# Side-chain choices in a minibinder against a Methanofollis CBS-domain protein

A methionine lies midway along a largely hydrophobic helical surface of the target, a putative signal transduction protein with CBS domains from Methanofollis. All three helices of the starting design, an 89-residue minibinder, touched this one side chain.

Target sequence: MALIECCQAPVVSVPPETPVYDVAGIMAEQNVGSVVVVEDKKPVGIVTDRDITVRVTAAGRDPKGIPVRAVMTADLLTLPDSTGLYEALEAIRKKGVRRVPVTDEGGSLVGIITVDDVIRLLAVEMERIAAVIKSGSPTI

Starting binder sequence: SARLARILAALQQVFQNLLALNAGGMEDNFIDIILPMIRMHRQIKRLSRAGESAERVMDKFEEMLRMANRMIRPAQRELRREQRRRGHQ

The predicted pose of the binder on its target:
Amino acid sequence: MALIECCQAPVVSVPPETPVYDVAGIMAEQNVGSVVVVEDKKPVGIVTDRDITVRVTAAGRDPKGIPVRAVMTADLLTLPDSTGLYEALEAIRKKGVRRVPVTDEGGSLVGIITVDDVIRLLAVEMERIAAVIKSGSPTI
Amino acid sequence: SARLARILAALQQVFQNLLALNAGGMEDNFIDIILPMIRMHRQIKRLSRAGESAERVMDKFEEMLRMANRMIRPAQRELRREQRRRGHQ
């Protein structure tokens, strides 16, 4: 199993200069809790609705006057789309993140993966194996 | 078979419980449940592809389910306690 099999969710991204106000609007319109910040097609950061609440609203800052790069998380874990699920989850556990941008060979953003996506893929794979047993597996 | 049906039902319940744990909080340790399950999934897949008996494959499924439930049940109790403290029903 590779991450490309899990990267089915739409990828919502913005340039680093995008005002936080516009990012929040995109979150509302697209019904997403996070947005990837992309420069030259490469992921350079991620921002969540919690980040905006804490780093902008709670800090008393004007979201129209702040580019997303000023509040995004730039210490970003990214994974190639060829990465196996076990390796990916080990990296996620070590970094302590909930969402990971997925890149192609050239480093361009191609998707985002969550732990929910991995859980669902694993469930499907195990059910497929059980179905083989049920249908008269070629055992013996 | 009845054995396989019980395995399938338990498998569905485990994954529903994992999704519920993930949705219910920022549990740092739920990935610690999933990683061993992925490791055992690879073992189950290898046994199935090698043409091992249905009984041997089902043994490995049951081993995985026992391990997963041993780790999930305490996490579920903690989540229910946290939800009661916050007034969730």

Structures and effects on binding were all computed by a prediction model, and none was measured. Each mutant was compared with the template, meaning the best design up to that point. Below, Met1 and residues numbered 85 or higher belong to the target, and all others to the binder.

## The second helix and its neighbours

The first mutant changed Ile34 to Leu in the binder's second helix, where isoleucine rested against target Leu89 and Ile119. It ranked better and became the template. Leucine kept both partners, and binder Phe15 gained contact with Ile119. Moving the side-chain branch away from the backbone probably eased the fit between these aliphatic residues.

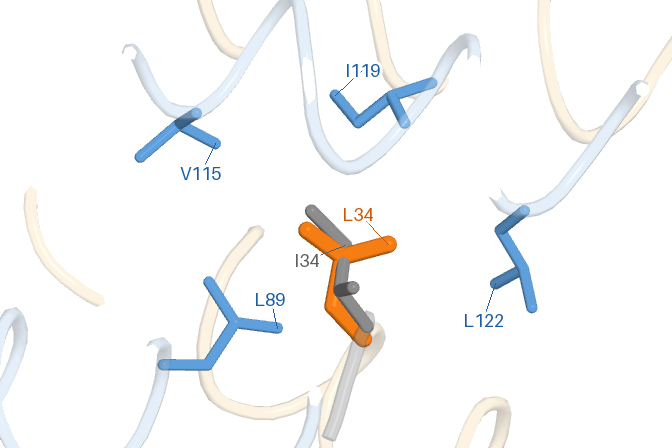
Ile34 to Leu, with the old side chain in gray, the new one in orange, and target Leu89, Val115, Ile119 and Leu122 in blue. Only one of the repeated predictions is pictured each time, with dashes for its possible hydrogen bonds; only those that persist from model to model count as bonds in the text.

Next, Glu27 to Gln was paired with Phe61 to Met. Glu27 had no lasting partner, while Phe61, in the third helix, touched target Met126, Ile129 and Ile133. The pair ranked better, and both substitutions were carried forward. Gln27 hydrogen-bonded to the backbone of Val97, and Met61 retained only Met126. The new bond, with an amide donor that glutamate lacks, may have helped, but neither substitution was tested alone.

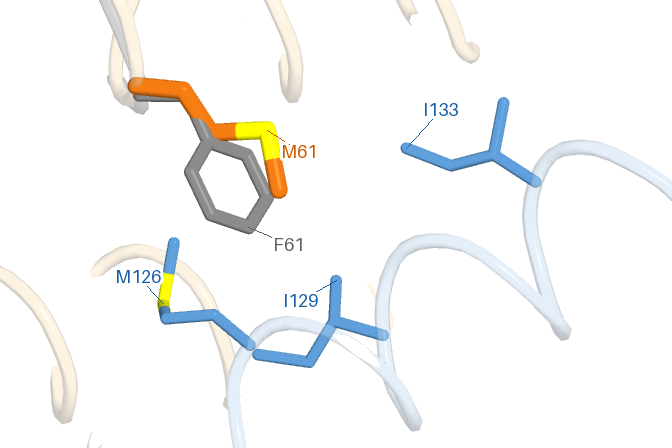
Phe61 to Met beside target Met126, Ile129 and Ile133.

Gln27 to Arg replaced that hydrogen-bonding residue, and Leu35 to Phe enlarged a side chain lying on target Tyr86, Leu89 and Glu90. The mutant ranked about the same and, like all ties, was set aside. Arg27 lost the bond and sat near the like charge of Arg98, whereas Phe35 added Arg93 to its contacts. Repulsion and extra packing may have cancelled.

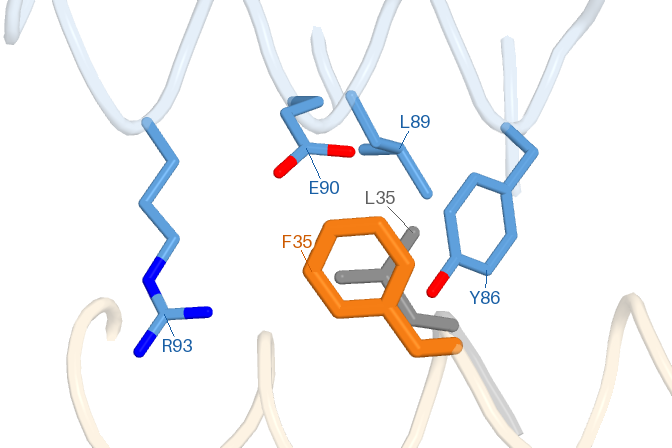
Leu35 to Phe among target Tyr86, Leu89, Glu90 and Arg93.

Asp32 to Glu and Lys45 to Tyr altered residues that formed salt bridges with target Arg93 and Glu125, respectively. The ranking hardly moved. Both bridges disappeared, with Glu32 only grazing Arg93 and Tyr45 brushing Ile129. These ion pairs apparently contributed little, as is common where water competes for the charges.

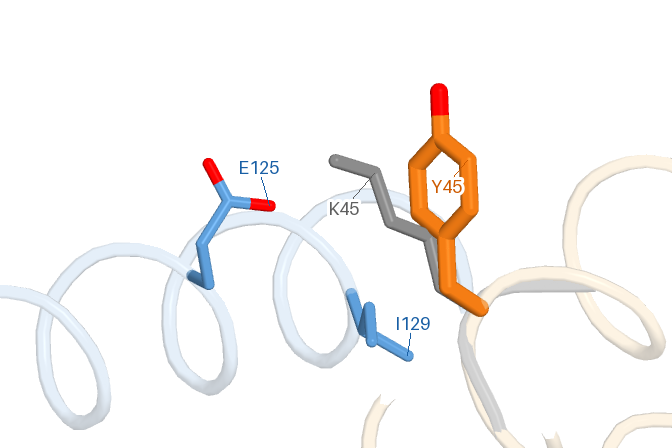
Lys45 to Tyr near target Glu125 and Ile129.

## Along the target helix bearing Met126

Leu11 to Asp was combined with Ile44 to Leu, at positions facing target Met126 and Ile129, respectively. This mutant ranked level with the template. Both new residues kept those partners. A carboxylate is normally costly to bury, so position 11 may be partly exposed to solvent.

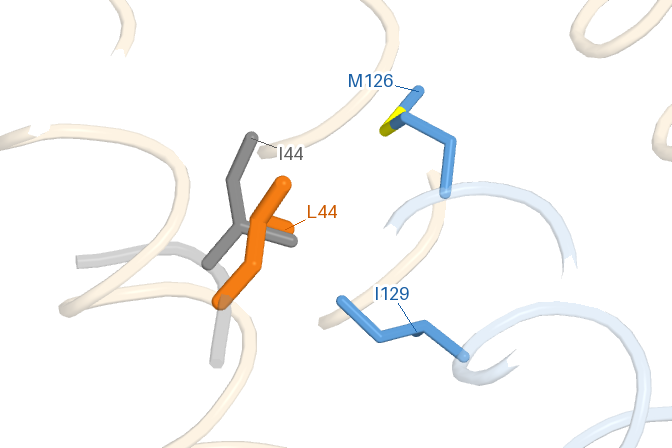
Ile44 to Leu with target Met126 and Ile129.

Leu11 to Phe put a ring at the position facing Met126, while Arg42 to His changed a residue with no persistent target contact. Again the rank was essentially unchanged. Phe11 lay against Met126 and His42 just reached Met1, but binder Met61 and Met64 lost touch with Met126. The ring may simply have traded one form of packing for another.

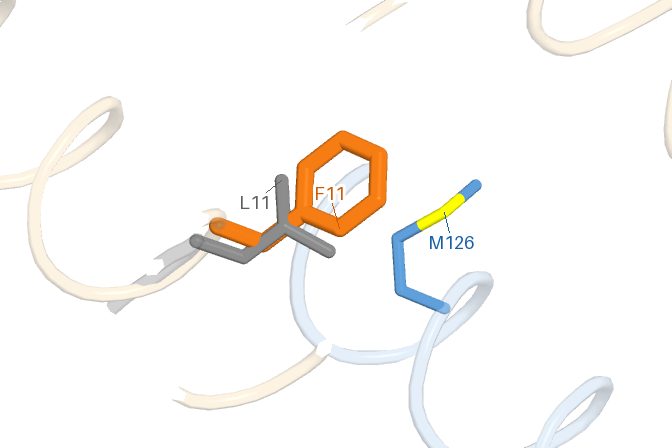
Leu11 to Phe next to target Met126.

Leu11 to Tyr and Met64 to Leu both replaced neighbours of target Met126. The result ranked neither better nor worse. Tyr11 maintained the contact, whereas Leu64 had no regular partner, suggesting that the reach of Met64 was dispensable in this setting.

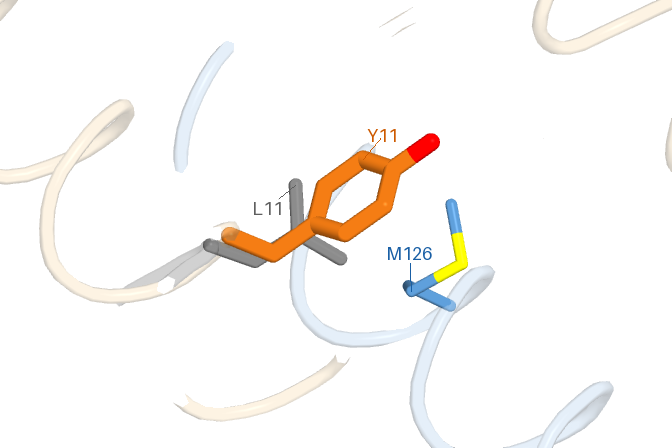
Leu11 to Tyr next to target Met126.

Leu4 to Arg came with Lys45 to Met. Near the start of the first helix, Leu4 had covered target Ala130, Ile133 and Lys134, and Lys45 had paired with Glu125. This mutant ranked worse and was dropped. Arg4 kept Ala130 and hydrogen-bonded to the backbone of Ala131 but left Ile133 and Lys134, while Met45 exchanged the salt bridge for contact with Ile129. Because losing that bridge had been tolerated earlier, reduced nonpolar packing at position 4 was the likelier cause.

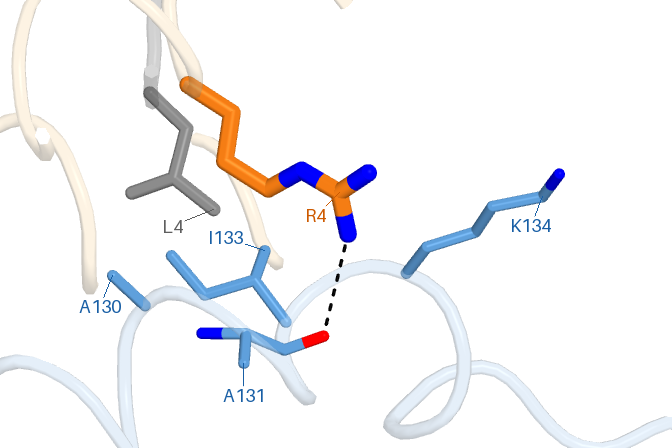
Leu4 to Arg with target Ala130, Ala131, Ile133 and Lys134.

## The Arg93 side and the middle of the interface

Gln27 to Tyr removed the amide bonded to target Val97, and Ile31 to Gln placed a polar group where isoleucine had touched Arg93 and Val115. The mutant tied with the template. Tyr27 leaned on Arg98, Gln31 kept only Arg93, and binder Ile38 and Arg42 picked up Tyr86. The added packing possibly offset the losses.

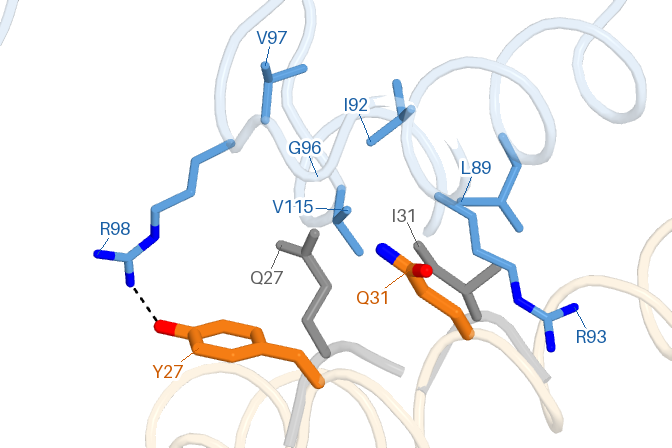
Gln27 to Tyr and Ile31 to Gln, with target residues including Arg93, Val97, Arg98 and Val115.

A single substitution, Leu11 to Met, again varied the residue facing target Met126. It made no appreciable difference to the ranking. Methionine held the same contact and nothing shifted elsewhere, consistent with an undemanding position.

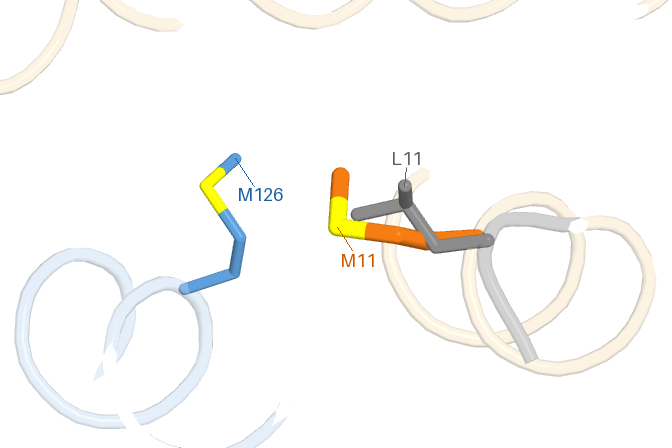
Leu11 to Met opposite target Met126.

Leu11 to Phe was then paired with Ile31 to Thr, the first at the Met126 contact and the second beside Arg93 and Val115. This combination also ranked about the same. Phe11 stayed on Met126, and Thr31 retained Arg93 but lost Val115. In this template, position 31 seemed to accept neutral polar residues.

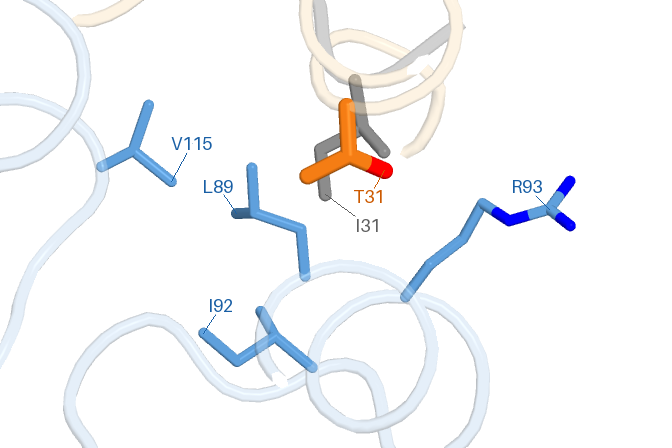
Ile31 to Thr near target Leu89, Ile92, Arg93 and Val115.

Asp28 to Glu lengthened a residue that scarcely reached target Arg93, and Phe30 to Trp enlarged a ring resting on Val115 and Ile119. The rank held steady. Glu28 found no stable partner, and Trp30 touched only Val115, so the extra bulk apparently supplied no useful packing.

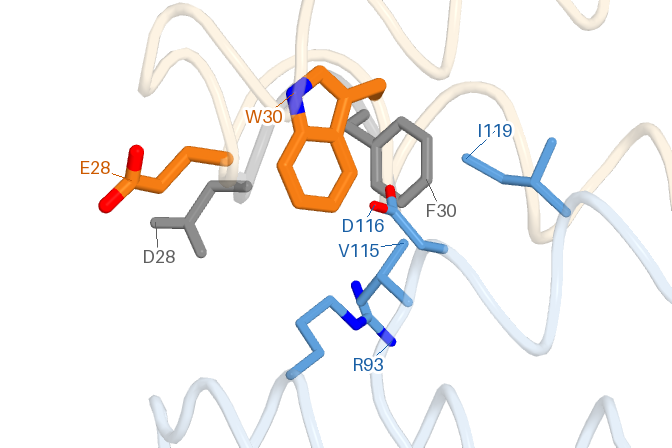
Phe30 to Trp and Asp28 to Glu with target Arg93, Val115, Asp116 and Ile119.

Leu35 to Met, over target Tyr86, Leu89 and Glu90, was made together with Arg42 to His, at a position lacking a regular partner. The mutant ranked on a par with the template. Met35 preserved leucine's contacts, as might be expected of a flexible residue of similar size. His42 settled against Met1 without evident benefit.

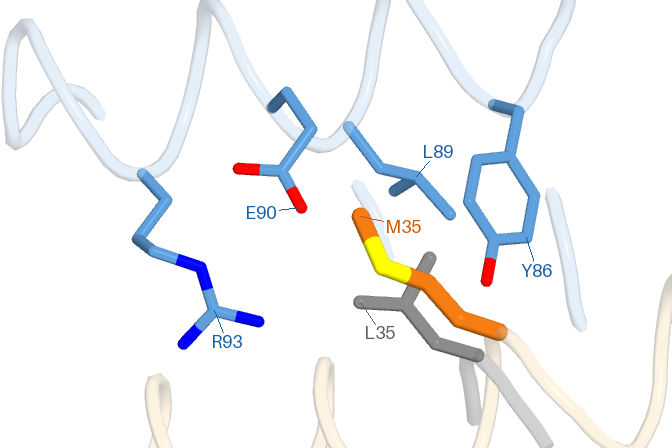
Leu35 to Met over target Tyr86, Leu89, Glu90 and Arg93.

## Both ends of the helical face

Phe30 to Val and Ser48 to Ile lay at opposite ends of the second helix. Phe30 had contacted target Val115 and Ile119, while Ser48 only skimmed Ile129 and Val132. This mutant ranked far better, and both substitutions entered the template. Val30 kept Ile119, and Ile48 nestled against Ile129 and Ile140. In the first helix, Phe15 gained Met126, Leu18 gained Ile119 and Asn22 gained Val115, although elsewhere the Lys45 salt bridge was lost. Isoleucine plausibly extended the hydrophobic interface, and the smaller valine may have let the first helix settle closer. Their separate contributions remained unknown.

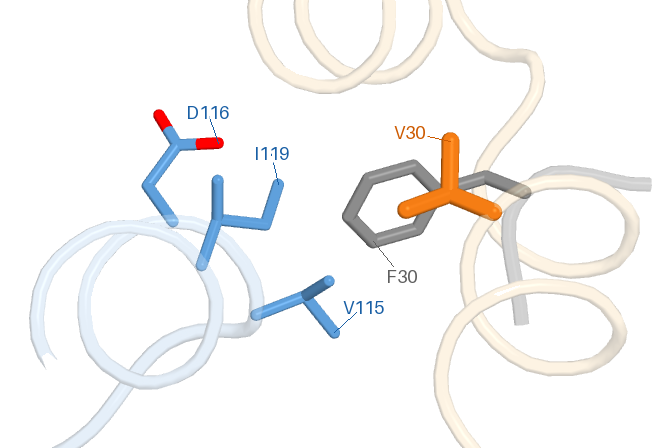
Phe30 to Val beside target Val115, Asp116 and Ile119.

Met61 to Ile altered a residue that now touched target Met126 and Ile129. The mutant ranked much like its template. Ile61 kept only Met126, while binder Met58 reached Ile133, perhaps making up the difference.

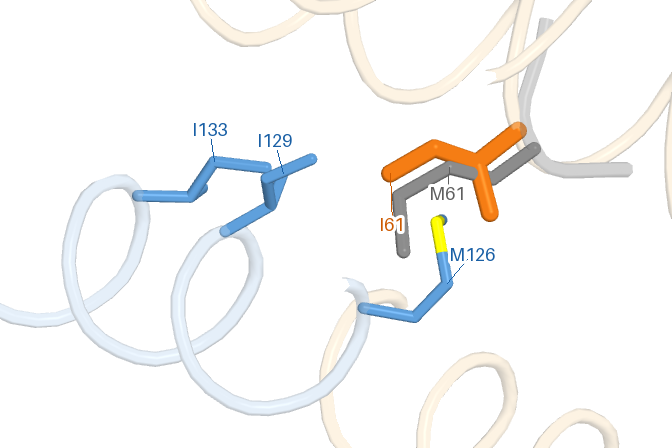
Met61 to Ile with target Met126, Ile129 and Ile133.

Leu8 to Gly removed a side chain from target Ala130, and Ile31 to Arg replaced one that now lay among Leu89, Ile92, Arg93 and Val115. The pair ranked far worse and was discarded. Gly8 made no lasting contact and Arg31 lost Leu89. Gone too were the bond from Gln27 to Val97 and a salt bridge that Asp28 made with Arg93 in this template. Glycine can destabilize a helix, and arginine brought a like charge near Arg93, so either or both could have been responsible.

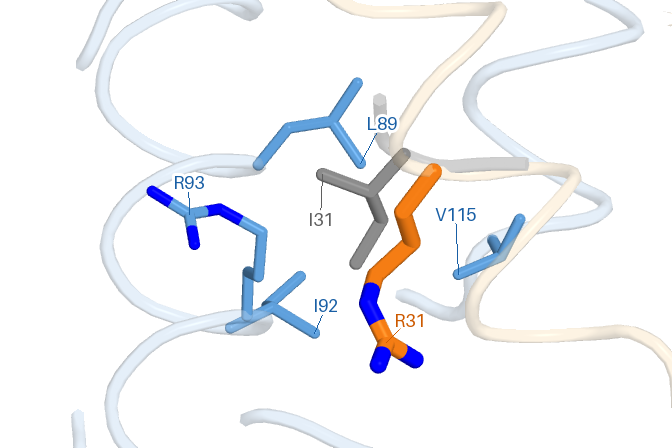
Ile31 to Arg among target Leu89, Ile92, Arg93 and Val115.

## Around target Tyr86

Asp28 to Asn neutralized that partner of Arg93, and Leu35 to Met again varied the residue on Tyr86, Leu89 and Glu90. There was no clear change in rank. Asn28 still touched Arg93 without the salt bridge, and Met35 kept leucine's partners. Once more, an ion pair appeared dispensable.

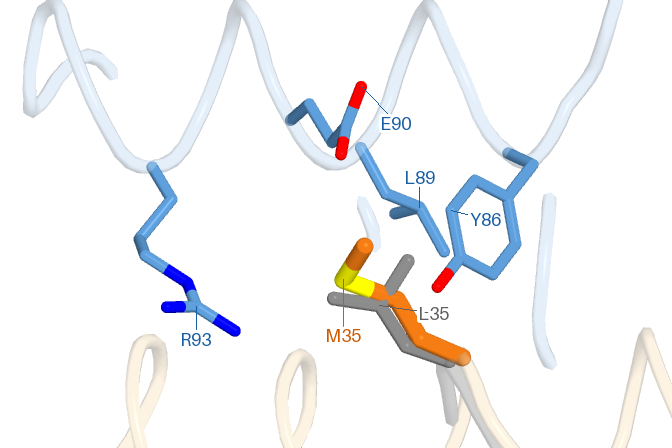
Leu35 to Met facing target Tyr86, Leu89, Glu90 and Arg93.

Leu11 to Ile and Ile38 to Val were conservative substitutions, the former against target Met126 and the latter against Leu85 and Tyr86. Together they ranked even with the template. Both residues retained their contacts, suggesting that these sites could absorb small changes in aliphatic shape.

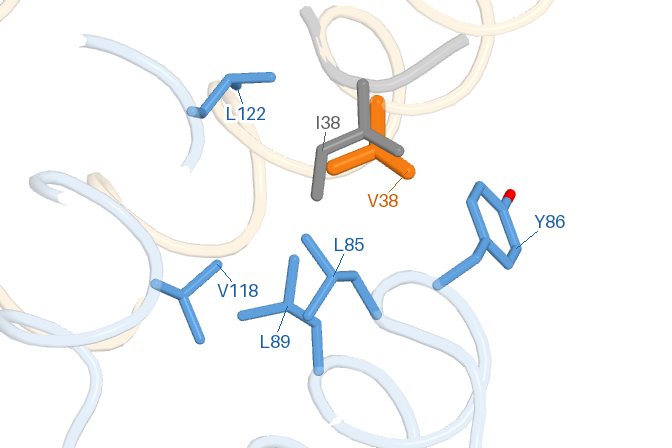
Ile38 to Val with target Leu85, Tyr86, Leu89, Val118 and Leu122.

Arg39 to Leu replaced a hydrogen-bond partner of target Tyr86, and His41 to Val shortened a residue lying against Met1, Leu122 and Glu125. The mutant ranked about the same. Leu39 rested on Tyr86, Val41 made only glancing contacts, and binder Ile38 reached Leu122 while Lys45 regained its bridge to Glu125. These neighbours may have compensated for the missing histidine.

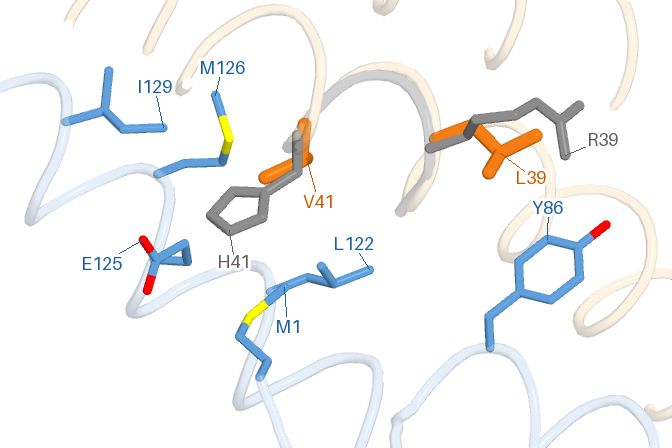
His41 to Val and Arg39 to Leu with target Met1, Tyr86, Leu122, Glu125, Met126 and Ile129.

## The interface as a whole

The best design combined Glu27 to Gln, Phe30 to Val, Ile34 to Leu, Ser48 to Ile and Phe61 to Met. It ranked far better than the start, and its interface was predicted with confidence.

Final binder sequence: SARLARILAALQQVFQNLLALNAGGMQDNVIDILLPMIRMHRQIKRLIRAGESAERVMDKMEEMLRMANRMIRPAQRELRREQRRRGHQ

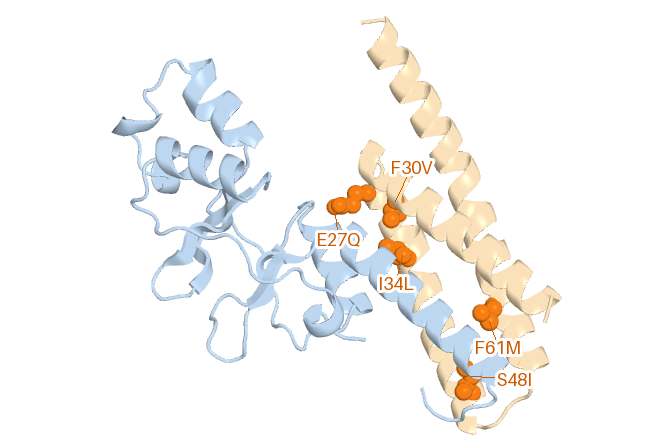
The whole final complex, with the target in pale blue, the binder in pale orange and the side chains that differ from the start as orange spheres.

The predictions favor a long hydrophobic face on the binder. At one end, Ile31, Leu34, Leu35 and Ile38 covered the target surface around Tyr86 and Leu89, with leucine preferred to isoleucine at 34. In the middle, Phe15, Leu18 and Leu19 gathered around target Ile119, and Phe15 also reached Met126. At the other end, Leu4 and Leu8 lay over the region of Ala130. Two combinations were favored, each supported only as a pair: a small aliphatic residue at 30 with a hydrophobic one at 48, and a neutral hydrogen-bond donor at 27 with methionine at 61.

Position 11 accepted aliphatic, aromatic and even acidic side chains, and the salt bridges from 28, 32 and 45 appeared optional. The models argue against arginine in place of the nonpolar residues at 4 and 31, and against glycine at 8, although each was seen only alongside another substitution. For predicted binding to this target, well-fitted nonpolar side chains seemed to matter more than added bulk or paired charges.